Researcher: This site on a MarR family transcriptional regulator from Pseudomonadota mixes small hydrophobic patches with charged and amide side chains. How does a nanobody cover the former while satisfying the latter?

The target sequence is: MLIHCKRAYEPAMADDGQRFLVDRLWPRGVSHERLQAQWLKEVAPSNELRQWFDHRAERWDEFRQRYWRELAAQPRSLAPLRDALAAGPVTLVYGARDTGHNQAVALRDYLLAHPRRAA

The starting nanobody is: QVQLVESGGGSVQAGGSLRLSCAASGQTLSTYSVGWFRQAPGKEREGVAALNGKYGWEYYADSVKGRFTVSLDNAKNTVYLQMNSLKPEDTALYYCAAPKPGAWIQLLPSTYAYWGQGTQVTVSA

Structure prediction before any mutation:
């Protein structure tokens, strides 16, 4: 199960697999055609959580715990990601500058820790 | 294997409309994605539009956004490309295509494995 995290400003490559934008807000300066990712706005952190986190790395542990609770409360929103992972690699696309403390990293870790149960 | 057959091409004056069809056999498009591509003489094949058949997500090249619409008819296992406000720059051979399993970037031709033979669209000034 291969999950990449990639900034929206990096070029899309064929080995990215299926690409999903996991931001609540669209990245500045990137057209839909250039991004070539499906926007899964519904898996992004809530507006309240995103605004509270405000890119503050010292809040990372609490952000991750709260975001994981949001994901657990709406498991059907993950269906497109789980379908894509069953078929091949997935790239979670994000806009944040901090490549280690963002929702794409937290979402990747969630999916790795909570794989789809066998059908 | 999926087999794809395009139809609906033709000649039209600028400002006109055409509707292309992509009929599929061998696989159900409601579980597949389909892309529309075009190639003008002397140019590389480019992505025009794409549709995820399961989730209904639509994608468009910037040059056609607002003018072209992609849709799926599940009963006929057919994807349509409605082309409005056509321009001479839209003149090309149009192809529908289906992606390789597990590797899909909507408008990138190299992620598509199954191609139709194409249908010609000619837009005169």
């Amino acid at each position: 199960m291969l999950i990449h995290c990639k900034r929206a400003y990096e070029p899309a490559m064929a080995d990215d697999g299926q690409r999903f934008l996991v931001d609540r807000l669209w990245p500045r300066g990137v057209s839909h055609e250039r991004l070539q990712a499906q926007w899964l706005k519904e898996v992004a952190p809530s507006n309240e959580l995103r605004q509270w986190f405000d890119h503050r790395a010292e809040r990372w542990d609490e952000f991750r715990q709260r975001y994981w609770r949001e994901l657990a409360a709406q498991p059907r929103s993950l269906a497109p990601l789980r379908d894509a992972l069953a078929a091949g690699p997935v790239t979670l696309v994000y806009g944040a500058r901090d490549t280690g403390h963002n929702q794409a990293v937290a979402l990747r870790d969630y999916l790795l820790a909570h794989p789809r149960r066998a059908a | 294997q999926v087999q794809l057959v395009e139809s609906g091409g033709g000649s039209v004056q600028a400002g006109g409309s055409l509707r292309l069809s992509c009929a599929a056999s061998g696989q159900t498009l409601s579980t597949y994605s389909v892309g529309w591509f075009r190639q003008a003489p002397g140019k590389e094949r480019e992505g025009v539009a794409a549709l995820n058949g399961k989730y209904g997500w639509e994608y468009y090249a910037d040059s056609v956004k607002g003018r072209f619409t992609v849709s799926l008819d599940n009963a006929k296992n057919t994807v349509y490309l409605q082309m409005n406000s056509l321009k001479p720059e839209d003149t090309a051979l149009y192809y529908c295509a289906a992606p390789k399993p597990g590797a899909w970037i909507q408008l990138l031709p190299s992620t598509y494995a199954y191609w139709g033979q194409g249908t010609q669209v000619t837009v005169s000034a």

Modeller: All structures and binding outcomes here are computed rather than measured. Numbering runs sequentially along each chain, without an antibody scheme. The binder's CDR2 meets target Phe20, Gln38, Leu40, Pro80 and Asp83, with binder Lys54 forming a salt bridge to that aspartate. CDR3 lies across target Ala12, Met13, Ala14, Arg19 and Gln36.

Researcher: Is the I105N candidate, in CDR3, predicted to bind worse than the starting design?

Modeller: Yes, worse. Binder Ile105 rests against target Ala12, Met13, Arg19 and Gln36, whereas asparagine only grazes Gly17, Gln18 and Arg19. Other contacts go too, including binder Leu107's backbone hydrogen bond to target Gln36. A polar amide probably replaces this hydrocarbon surface poorly.

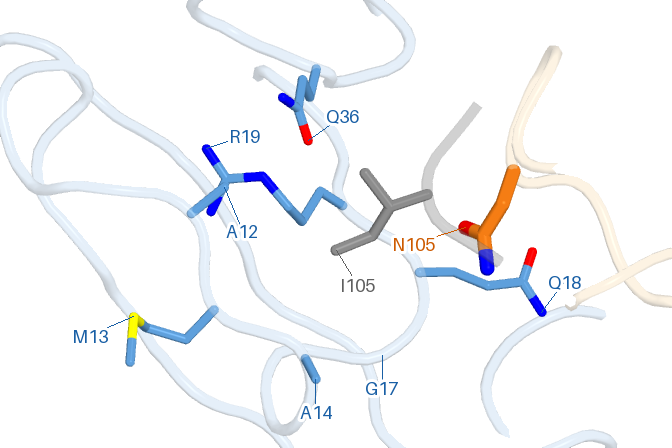
I105N near target Ala12, Met13, Arg19 and Gln36, with the old side chain gray, the new one orange and target residues blue. Here and below, any dashes link polar atoms that lie close in one sampled model; the text follows the consensus of the predictions, so the two can differ.

Researcher: Does Y59V, in CDR2, reduce predicted binding?

Modeller: Yes, it reduces it. Binder Tyr59 both lies against target Gln38 and hydrogen-bonds to it. Valine, short and without a hydroxyl, keeps no steady contact, and several CDR3 contacts also disappear. Reach and polarity may both matter here.

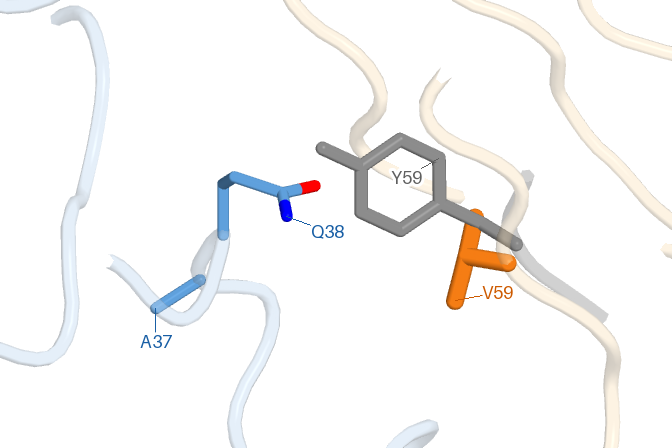
Y59V beside target Ala37 and Gln38.

Researcher: Does L107F, in CDR3, hurt binding in the model?

Modeller: No, it helps, and becomes the running best. The backbone hydrogen bond to target Gln36 survives, and the new ring also settles against target Glu33. A broad aromatic face can cover a glutamate's methylene groups, which may explain the gain.

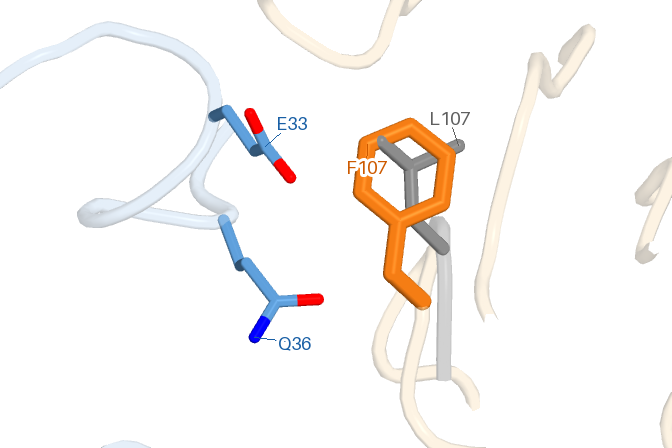
L107F with target Glu33 and Gln36.

Researcher: Is W104F/F107L, both in CDR3, predicted to be the better binder?

Modeller: No, comparable, so it isn't kept. Either ring at binder position 104 only brushes target Gly17 and Gln18. Restoring leucine gives up target Glu33, while binder Gln106 gains target Ala37 and binder Leu108 loses target Ala14. Since leucine was previously the less favored residue at 107, W104F may be compensating.

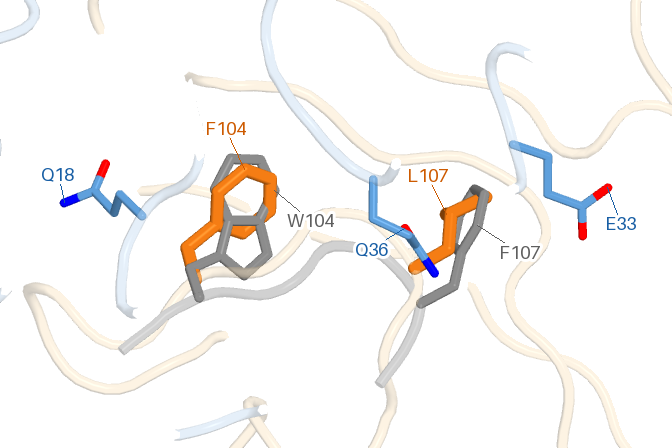
W104F/F107L with target Gln18, Glu33 and Gln36.

Researcher: Can N52Y, in CDR2, out-bind the running best in the predictions?

Modeller: No, it ties, and Asn52 stays. That binder asparagine has no steady target contact, and tyrosine merely skims target Gln18. The ring seems to find room but little to hold.

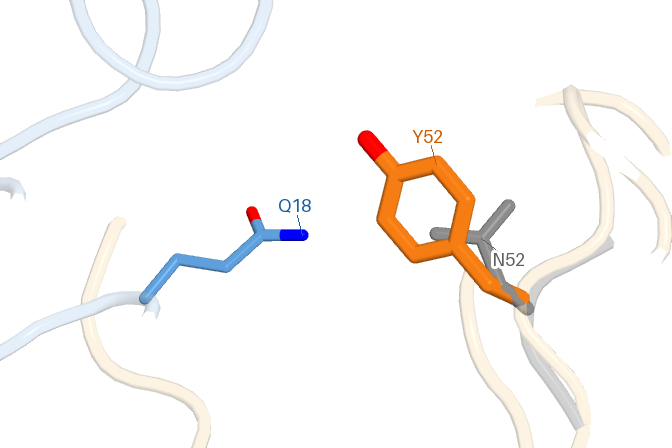
N52Y near target Gln18.

Researcher: Is Y55V, in CDR2, expected to bind worse than the running best?

Modeller: Yes, far worse. Binder Tyr55 lies against target Pro80 and hydrogen-bonds to target Asp83. With valine, the model cannot place the binder reliably. Losing both a ring that suits proline and a donor for the carboxylate is a plausible cause.

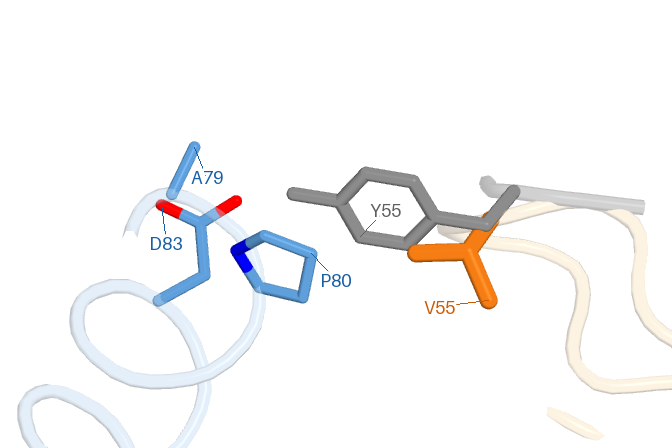
Y55V laid onto the earlier design's pose, with target Ala79, Pro80 and Asp83.

Researcher: Does L108P, in CDR3, reduce computed binding?

Modeller: Yes, greatly. Binder Leu108 touches target Ala14, but proline makes no lasting contact and the pose shifts. Binder Ile105 loses target Arg19 and Gln36, and binder Phe107 loses target Glu33. Proline's restricted backbone may distort the loop.

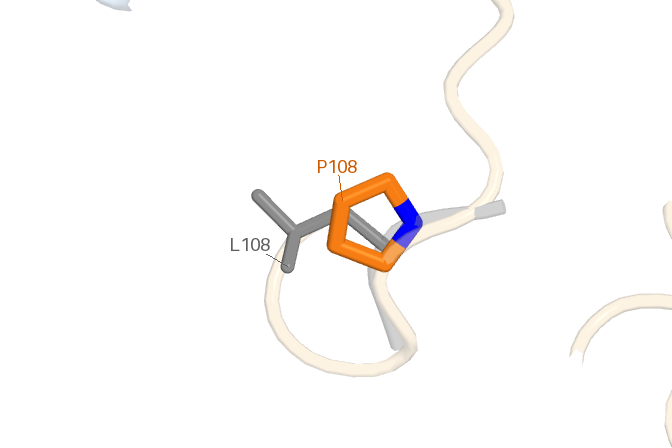
L108P, with the old binder laid onto the new pose and no target residue close enough to draw.

Researcher: Does G102L, in CDR3, hurt predicted binding?

Modeller: Yes, it hurts. Binder Gly102 lightly touches target Gly17, Gln18, Ala87, Gly88 and Pro89. Leucine skirts the same residues except Gln18, adding nothing firm. The contacts explain little, though the loop may need glycine's flexibility.

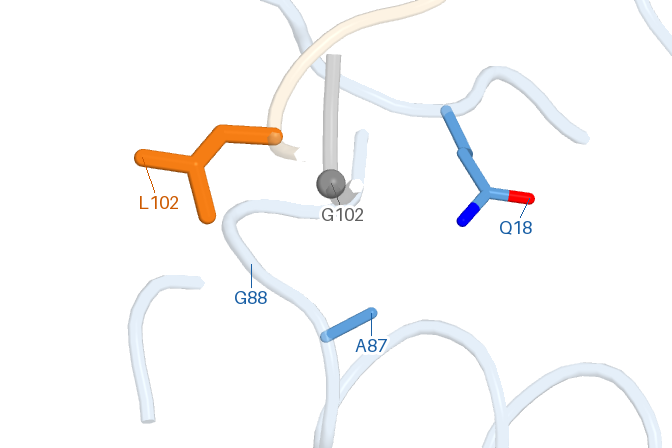
G102L near target Gln18, Ala87 and Gly88.

Researcher: Is Y55G predicted to be the better binder?

Modeller: No, predicted far worse. Glycine leaves no side chain to meet target Pro80 or Asp83, and no trustworthy pose emerges. Together with valine, this suggests that the tyrosine helps anchor the binder.

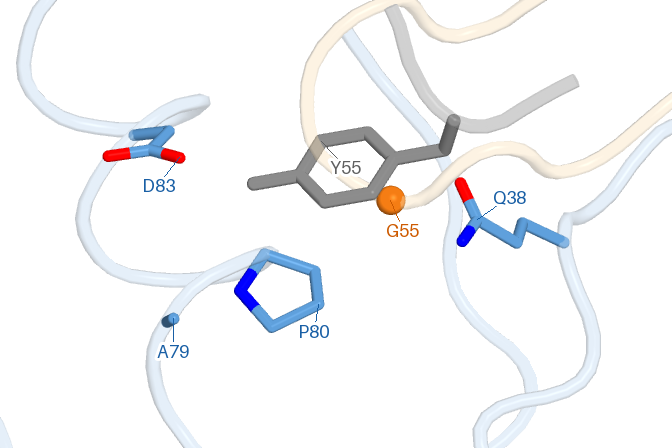
Y55G with target Gln38, Ala79, Pro80 and Asp83.

Researcher: Can Y55H/P101N, spanning CDR2 and CDR3, out-bind the running best in the model?

Modeller: No, it falls far short. Yet histidine keeps both the contact with target Pro80 and the hydrogen bond to Asp83. Binder Asn101 grazes target Ala87 as proline does, and binder Gly102 even gains a backbone hydrogen bond to target Gln18. The contacts don't explain the drop, and either mutation could be responsible.

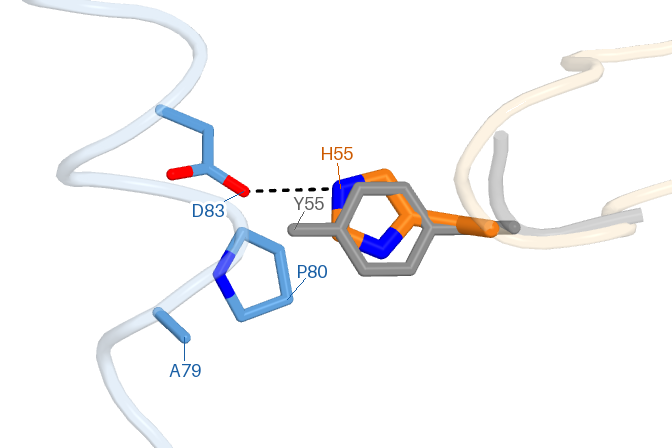
Y55H with target Ala79, Pro80 and Asp83.

Researcher: Is V34M/S110E, in CDR1 and CDR3, predicted to bind worse than the running best?

Modeller: No, it's better, and both mutations carry forward. Neither valine nor methionine at binder position 34 steadily touches the target, and Glu110 only brushes target Ala14, like the serine before it. No new contact accounts for the gain, and neither mutation can be credited alone.

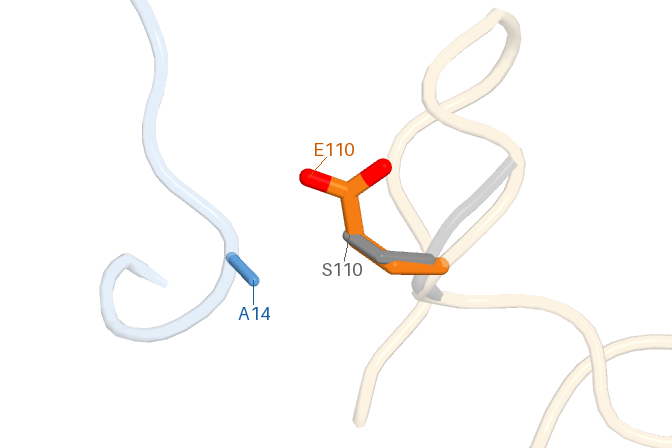
S110E near target Ala14.

Researcher: Does P101V/Q106N, both in CDR3, reduce predicted binding?

Modeller: Yes, sharply. Valine sits more firmly against target Ala87, and binder Trp104 gains target Gly17. But asparagine, one methylene shorter than binder Gln106, hardly reaches target Gln36. Binder Ile105 also loses target Arg19 and Gln36, and binder Phe107 loses target Glu33. Either mutation might unsettle the loop.

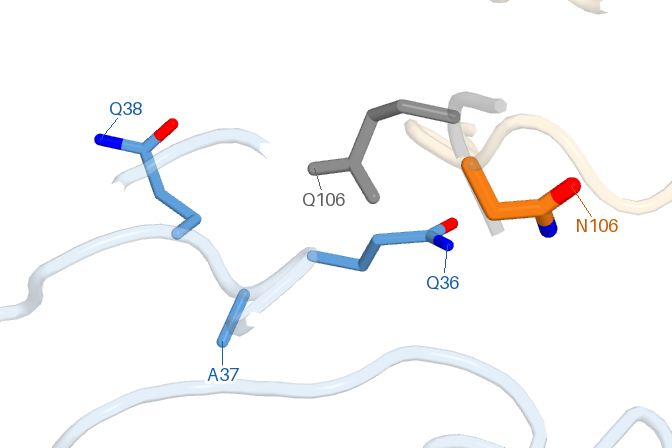
Q106N with target Gln36, Ala37 and Gln38.

Researcher: Does G102L hurt modelled binding now that the binder carries Met34 and Glu110?

Modeller: Yes, it hurts here too. Leucine keeps glycine's faint contacts with target Ala87, Gly88 and Pro89 but drops Gly17, while binder Ile105 gains target Ala12. The repeated result suggests a preference for glycine's small size or backbone freedom.

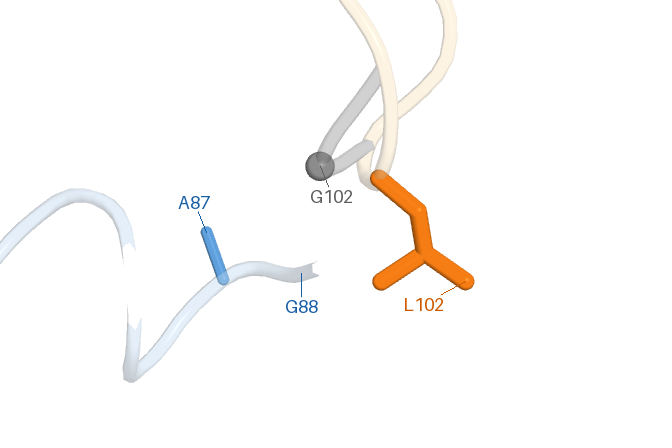
G102L near target Ala87 and Gly88.

Researcher: Is Y55F predicted to be the better binder?

Modeller: No, predicted worse. Phenylalanine rests against target Pro80 and Asp83 but cannot hydrogen-bond to the aspartate, and binder Ile105 picks up target Ala12. Only the hydroxyl is removed, so it probably matters. The loss is milder than with valine or glycine, suggesting that the ring contributes too.

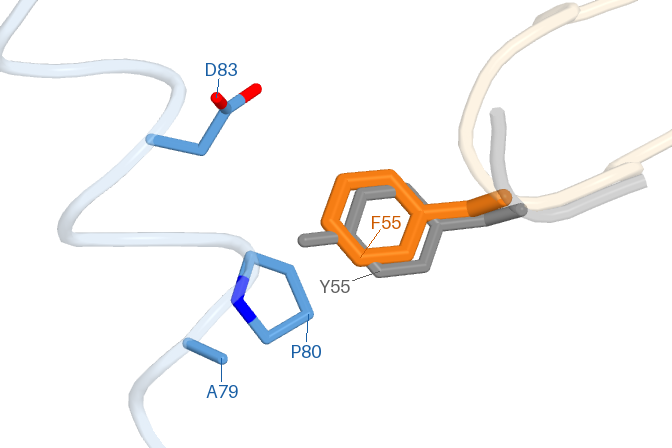
Y55F with target Ala79, Pro80 and Asp83.

Researcher: Can W104F alone out-bind the running best in the predictions?

Modeller: Yes, it can, and it takes over as the running best. Like tryptophan, phenylalanine only skims target Gly17 and Gln18. Binder Ile105 now nestles against Gly17, while the binder's framework Asp62 loses its hydrogen bond to target Ser31. The smaller ring may let its neighbor settle, and the gain fits the compensation suspected in W104F/F107L.

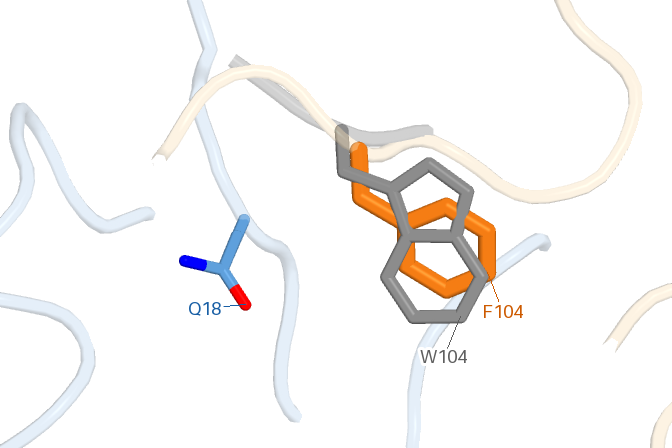
W104F near target Gln18.

Researcher: Is I105T/T111I, both in CDR3, expected to bind worse than the running best?

Modeller: Yes, far worse. Binder Ile105 fits against target Gly17, Arg19 and Gln36, while threonine just grazes Gly17 and Gln36. Binder position 111 touches target Ala14 with either residue. The resemblance to I105N points toward a smaller, more polar residue at 105 as the problem, although T111I may contribute.

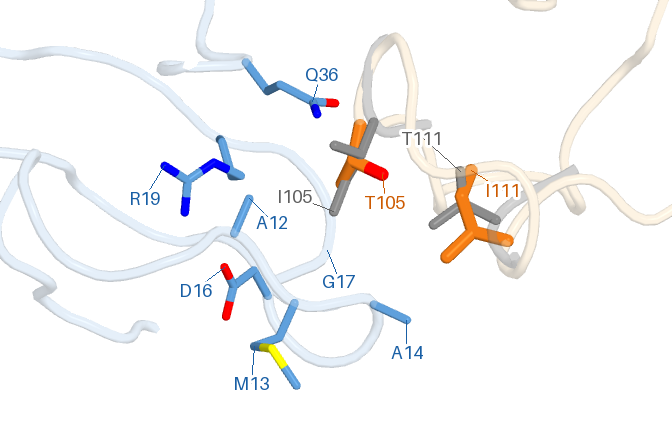
I105T/T111I with target Ala14, Gly17, Arg19 and Gln36.

Researcher: Does W57I/T111N, in CDR2 and CDR3, reduce computed binding?

Modeller: Yes, drastically. Binder Trp57 spans target Phe20, Gln38, Leu40 and Pro80, and binder Thr111 meets target Ala14. The candidate has no dependable pose, so its contacts are unknown. Isoleucine probably cannot cover that largely hydrophobic patch as an indole does, but the two mutations aren't separated.

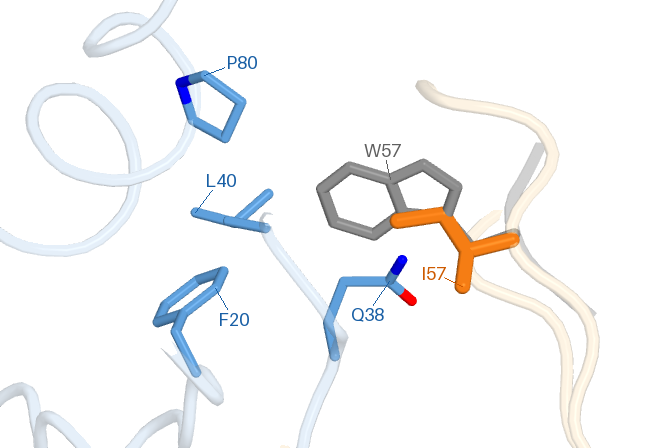
W57I laid onto the earlier design's pose, with target Phe20, Gln38, Leu40 and Pro80.

Researcher: Does L108F hurt predicted binding?

Modeller: Yes, it hurts, so leucine stays. Binder Leu108 contacts target Met13 and Ala14, and phenylalanine adds Ala12 and Gln36. Binder Asp62 regains its hydrogen bond to target Ser31, binder Phe107 leans on target Gln36, and binder Glu110 reaches target Ala14. These additions don't explain the loss, and show that more contacts need not mean better predicted binding.

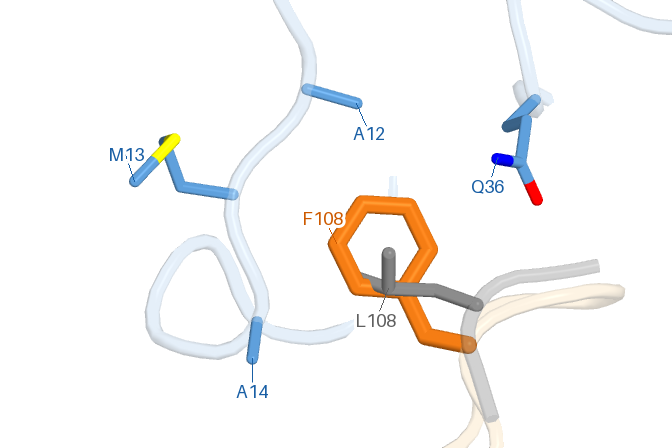
L108F with target Ala12, Met13, Ala14 and Gln36.

Researcher: Which design comes out best overall?

Modeller: The one carrying V34M/W104F/L107F/S110E. It has a confidently modelled interface and is predicted to bind far better than the start.

Its sequence is: QVQLVESGGGSVQAGGSLRLSCAASGQTLSTYSMGWFRQAPGKEREGVAALNGKYGWEYYADSVKGRFTVSLDNAKNTVYLQMNSLKPEDTALYYCAAPKPGAFIQFLPETYAYWGQGTQVTVSA

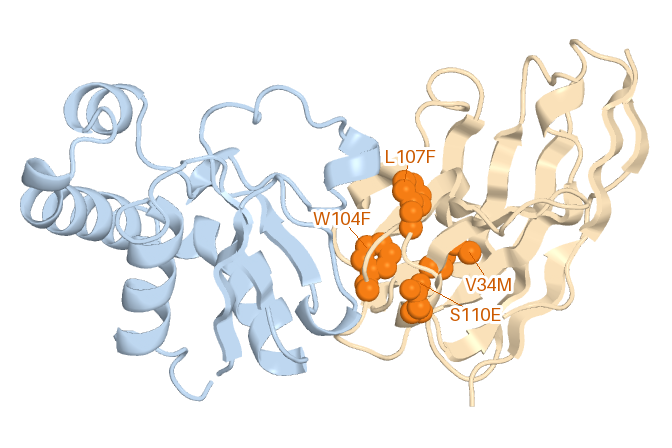
The whole final complex, with the target pale blue, the binder pale orange and side chains that differ from the start as orange spheres.

Researcher: What does this target want from a binder?

Modeller: In the binder's CDR2, the predictions favor aromatic side chains. Tyr55 supplies a ring for target Pro80 and a hydroxyl for Asp83, while Tyr59 reaches and hydrogen-bonds to target Gln38. Binder Trp57 covers the patch around target Phe20 and Leu40, though it is only changed in a pair. Binder Lys54's salt bridge to target Asp83 remains in the final model, but its value is untested.

In the binder's CDR3, they favor glycine at 102, the smaller phenylalanine ring at 104 and hydrophobic isoleucine at 105. Phe107 suits target Glu33, and Leu108 suits target Met13 and Ala14. Binder Gln106 and Thr111 hold contacts with target Gln36 and Ala14 respectively, with less certain importance, and binder Met34 and Glu110 are supported only together.

The predictions argue against shrinking the CDR2 aromatics, removing the hydroxyl at binder position 55, placing small polar residues at 105, adding bulk at 102, or putting proline or phenylalanine at 108.